# Designing a minibinder for a PBS lyase HEAT-like repeat

A lone aspartate sits in a loop beside a patch of leucines and isoleucines, placing a negative charge at the edge of a largely hydrophobic surface. This site belongs to a PBS lyase HEAT-like repeat from Crocosphaera watsonii, the target of a 79-residue helical minibinder. All structures here were computed, and every change in binding reflects a model's assessment of the interface rather than a measurement.

Target sequence: MIYLKQTLFTDDLEICKIIIDLLGNQKCETVRNQSSEILEDFLLSNNPISQEPKIKQKMAVAFGELGNQTAISCLKKLSHDSNKSVKLHAVSGLKKNEH

Starting binder: SEEDVKAVKSLIKQIGRAVLKLVGKREGISDKTVNELIEELKRLVDAAEPSEEGFDKLIERLKEMVEELKEMRAAQAAQ

Structure prediction before any mutation:
Amino acid sequence: MIYLKQTLFTDDLEICKIIIDLLGNQKCETVRNQSSEILEDFLLSNNPISQEPKIKQKMAVAFGELGNQTAISCLKKLSHDSNKSVKLHAVSGLKKNEH
Amino acid sequence: SEEDVKAVKSLIKQIGRAVLKLVGKREGISDKTVNELIEELKRLVDAAEPSEEGFDKLIERLKEMVEELKEMRAAQAAQ
């Protein structure tokens, strides 16, 4: 079912940010579902880049745009992040997808 | 499904184009050279086996292209 994994991401912060933005902006429902799963896989991975505050902030924004069940689950986790900016972006994403 | 494969291939093309343009601009590589790599990636995506292994090979090739762009900058800087 899902053909792409978190191995899509690299150790380059700027490359990772672009990939996250692209995943969050997908319009096709099938690709949006795969995008949320790719981002979840990255968030939970051993890749230390996924834990950088600016990367988690970007993921929170992307999950807020995707708004599916997987994205909401990840936003709830990020809303408890130690970094204040990550928490605020995650809360914003959750509010965007209320209803 | 065939629609799902097409959508994933489209996503890989979008990622590849954006990543190669970012790295090419950052490294000061000509648009011509960057576009040649983008077109090569598109051909590889179109021909790829629609499997996890096939798509993993595409991602590895993209990462190689990124390293090639960085090596071109290093060669230019050594001149």

The binder laid helix 1 along the site, with helix 3 beside it. Each round tested substitutions on the running best, initially the starting design.

## Round 1: R26H and F55Y

In the computational screen, R26H with F55Y was predicted to weaken binding. Binder R26, on helix 1, had formed a salt bridge with target D12, whereas the shorter, mostly neutral histidine made no steady contact. On helix 3, F55 had grazed target Y3 and L4, and tyrosine lost that touch. Either change could have been responsible.

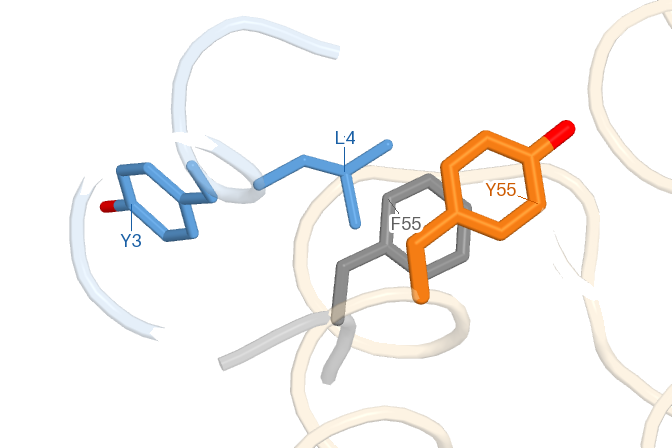
F55Y beside target Y3 and L4, with the old side chain gray, the new one orange and target residues blue. Throughout, dashed lines are the polar contacts of just the one model drawn; only those that persist from model to model count as bonds in the text.

## Round 2: L11F

L11F likely left complex formation unaffected. Binder L11, on helix 1, had packed against target L4, L23, Q26 and V31. Phenylalanine kept these partners and added target L22, while binder I15 lost target I19. The larger ring seemed to fit without net benefit, and leucine stayed.

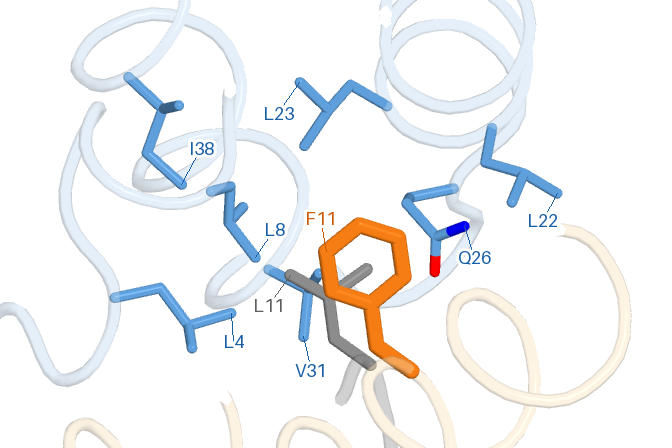
L11F among target residues including L4, L22, L23, Q26 and V31.

## Round 3: V8A and L11F

The binder carrying V8A and L11F was predicted to bind more weakly than the running best. V8, on helix 1, had rested against target L4, which alanine scarcely reached. F11 again gained target L22 but now missed V31. Since L11F alone was neutral, the smaller side chain at position 8 was the likely cause.

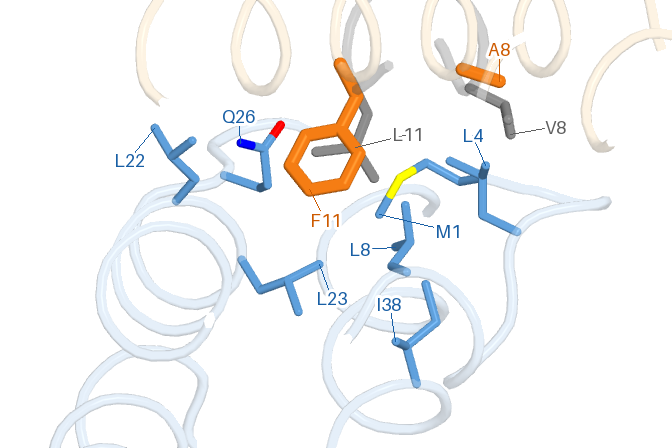
V8A and L11F near target residues including L4, L22, L23 and Q26.

## Round 4: V5I and Q14Y

V5I with Q14Y probably made no real difference to predicted affinity. On helix 1, I5 brushed target Y3, where valine had made no steady contact. Y14 traded glutamine's hydrogen bond to target Q26 for packing on target L22 and Q26, while binder L11 lost target L4. Gains and losses may have cancelled, and neither substitution was kept.

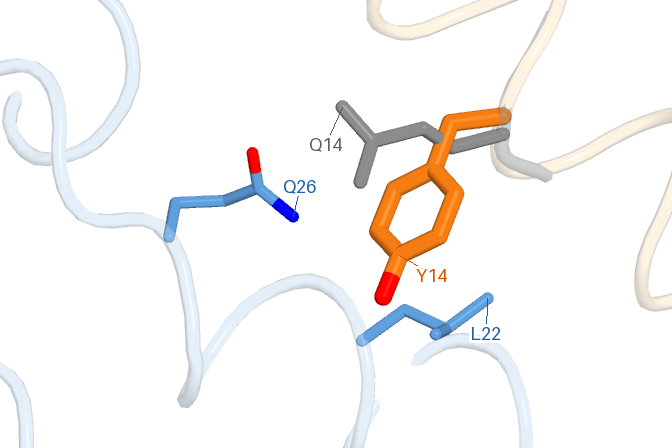
Q14Y beside target L22 and Q26.

## Round 5: R26M

With R26M, the modelled binder held the target less firmly. Methionine is long but uncharged, and only a faint contact with target D12 replaced the salt bridge. Together with round 1, this suggested that the position needed a positive charge within reach of the aspartate.

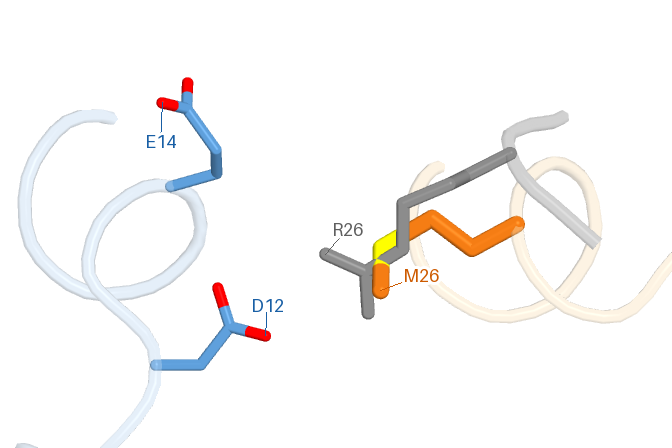
R26M near target D12 and E14.

## Round 6: E52D

E52D was predicted to leave binding essentially unchanged. Binder E52, on helix 3, had packed against target K5 and formed a salt bridge with it. The shorter aspartate only skimmed target I2, Y3 and K5, so this bridge appeared dispensable. Glutamate remained in the running best.

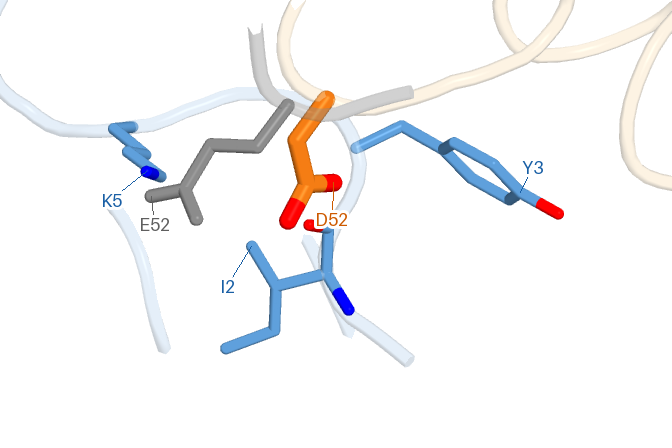
E52D near target I2, Y3 and K5.

## Round 7: I15A and I59E

I15A with I59E likely disfavored complex formation, and by a wide margin. Binder I15, on helix 1, had packed against target L8, I19 and L22, and I59, on helix 3, against target L4 and L8. Alanine merely grazed target L22, and glutamate found no steady partner. The pose shifted, separating binder V8 from target L4 and binder E52 from target K5. Both substitutions removed hydrophobic packing, but their shares of the loss could not be separated.

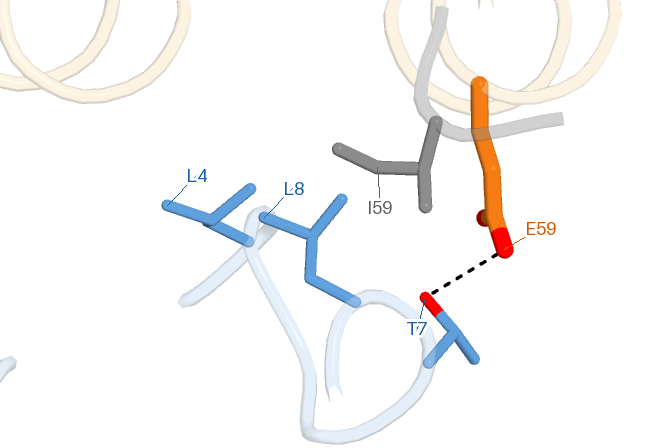
I59E near target L4, T7 and L8.

## Round 8: D4E

The D4E binder was computed to bind about as strongly as the running best. D4, early in helix 1, had both hydrogen-bonded to and packed against target T30. Glutamate kept only the packing, suggesting that the hydrogen bond contributed little. The substitution was not adopted.

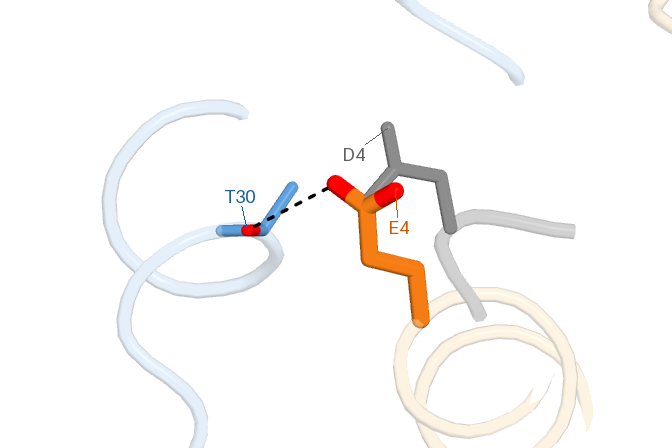
D4E beside target T30.

## Round 9: P50A

For P50A, the prediction was no real difference in affinity. This binder loop proline had no steady target contact, and alanine only brushed target Y3. The position seemed peripheral, and proline stayed.

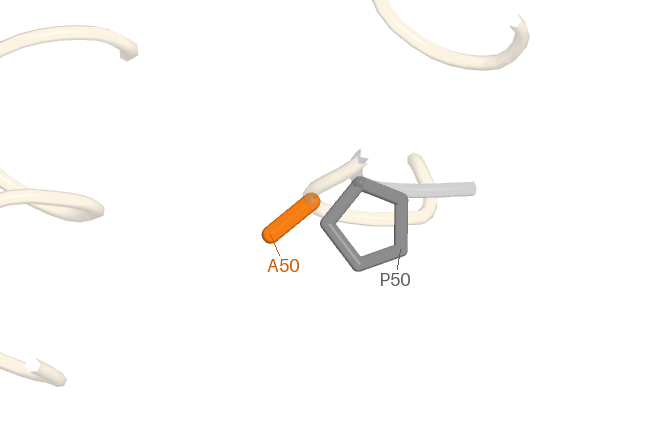
P50A, with no target residue close enough to be drawn.

## Round 10: I59K

With I59K, the binder was expected to hold the target less firmly. Isoleucine's packing on target L4 and L8 gave way to glancing contacts with T7 and L8. As in round 7, binder V8 lost target L4 and binder E52 lost target K5. Both charges tried here had accompanied weaker predicted binding, consistent with a need for a hydrophobic side chain against the leucines.

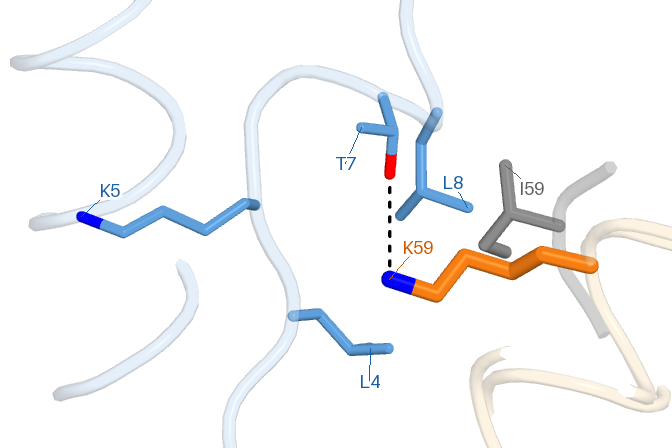
I59K near target L4, K5, T7 and L8.

## Round 11: I15R

The screen predicted that I15R would greatly weaken binding. Isoleucine had nestled against target L8, I19 and L22, but arginine yielded no reliable bound structure, so its contacts could not be read. A long, charged side chain was presumably hard to bury among these hydrophobic residues.

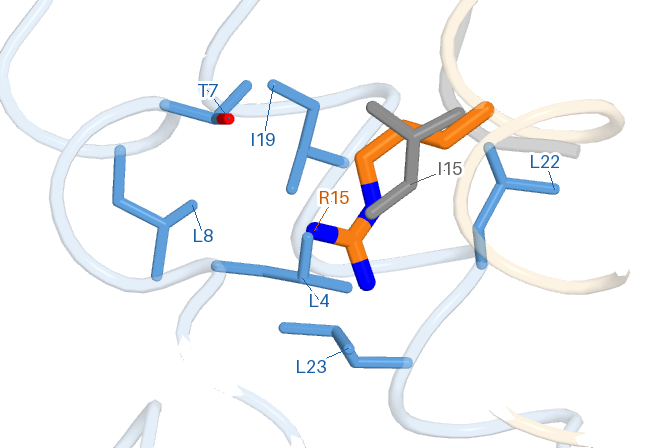
I15R with target residues including L8, I19 and L22.

## Round 12: E27S

E27S likely favored complex formation, and it became the running best. Neither glutamate nor serine at this helix 1 position made steady target contact, so the contacts did not explain the gain. Removing a negative charge next to binder R26 might have helped, though that remained conjecture.

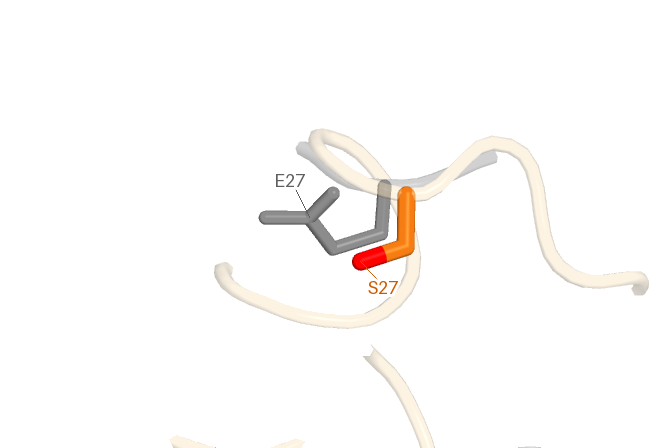
E27S, with no target residue near enough to be shown.

## Round 13: A18K and D56N

The binder with A18K and D56N was predicted to bind more strongly than the running best, and both substitutions were carried forward alongside E27S. On helix 1, alanine had only grazed target I18 and L22, whereas lysine packed against both, plausibly through its hydrocarbon stem. On helix 3, D56 had formed a salt bridge with target K5, while asparagine just brushed target Y3.

Elsewhere, binder L11 lost target L23, binder I15 lost target I19, and binder L22 lost target I15. The new lysine packing may have outweighed these losses, but neither substitution was tested alone.

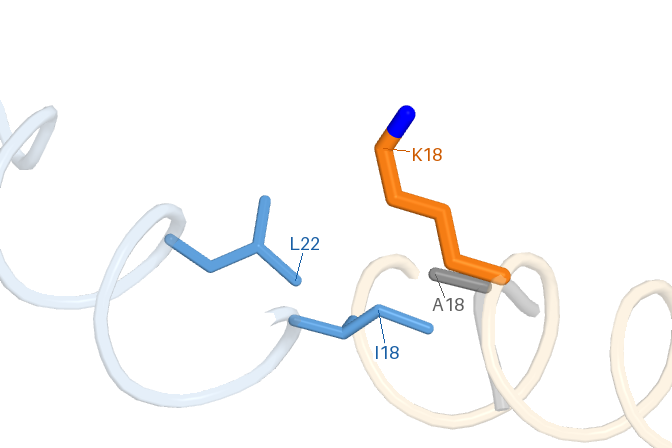
A18K beside target I18 and L22.

## Round 14: S1N

S1N probably brought no real change in predicted affinity. The binder's N-terminal serine had no steady partner, and asparagine made only a marginal contact with target M1, apparently too little to matter. Serine was retained.

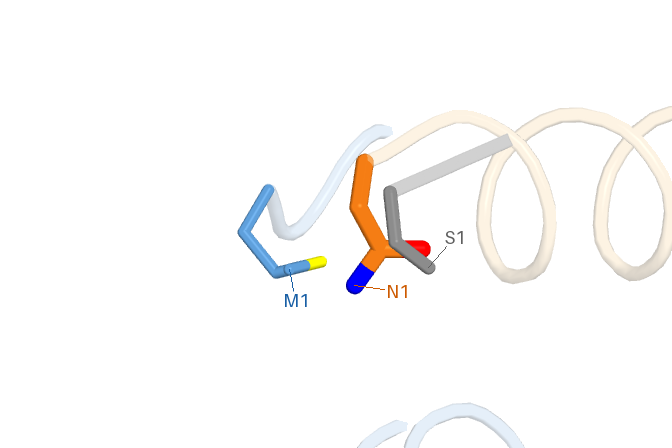
S1N near target M1.

## Round 15: V19F and E52Q

With V19F and E52Q, the modelled binder held the target far less firmly. V19, on helix 1, had packed against target I15, and phenylalanine added target I19. Q52 exchanged glutamate's packing on target K5 for packing on target Y3 and a hydrogen bond to its backbone. Binder L11 regained target L23, while binder L22 lost target E14. These contacts did not account for so large a decline, which could have come from bulk at position 19, lost charge at 52, or both.

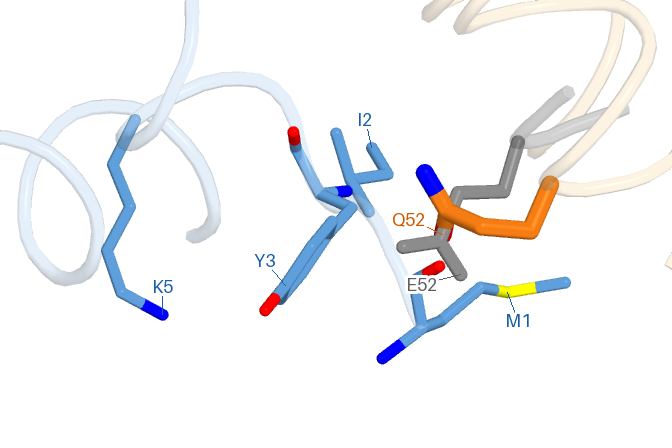
E52Q near target M1, I2, Y3 and K5.

## Round 16: S1Y and E52M

S1Y with E52M was predicted to weaken binding severely. Tyrosine at the binder's N-terminus grazed target Y3, where serine had made no steady contact. Methionine preserved glutamate's packing on target K5, but binder I59 lost target L4. These small changes hardly explained the size of the drop. Both variants that neutralized position 52 fared badly while aspartate was tolerated, hinting that charge mattered, although each carried a second substitution.

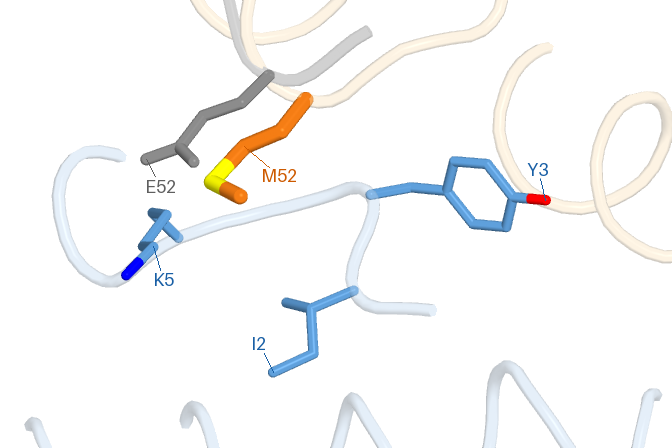
E52M near target I2, Y3 and K5.

## The resulting design

The best design overall came from round 13 and carried A18K, E27S and D56N. Its interface was modelled with confidence, and it was predicted to bind more strongly than the starting binder.

Final binder: SEEDVKAVKSLIKQIGRKVLKLVGKRSGISDKTVNELIEELKRLVDAAEPSEEGFNKLIERLKEMVEELKEMRAAQAAQ

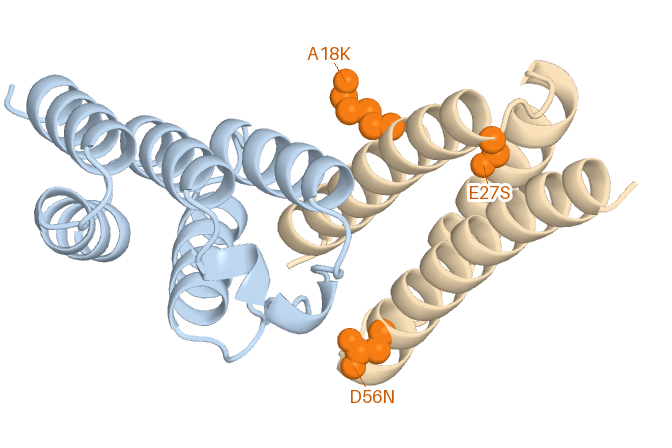
The whole final complex, with the target pale blue, the binder pale orange and side chains that differ from the start as orange spheres.

## What this target wants from a binder

The predictions favored a hydrophobic center, with binder I15 against target L8 and L22, I59 against target L4 and L8, and V8 against target L4. Binder I12, V19, L22 and F55 extended this packing, and position 11 accepted either leucine or phenylalanine. At the rim, the model preferred arginine at binder position 26, paired with target D12. It also favored serine at 27 and the combination of K18, lying against target I18 and L22, with N56. An acidic residue at 52 was the safer choice, although its salt bridge appeared unnecessary.

The predictions argued against charge at binder positions 15 and 59, loss of the positive charge at 26, and probably smaller side chains at 8 and 15. Phenylalanine at 19 and tyrosine at 1 remained suspect, having appeared only in poorly performing pairs. Conservative changes at peripheral positions 1, 4 and 50 offered no predicted gain.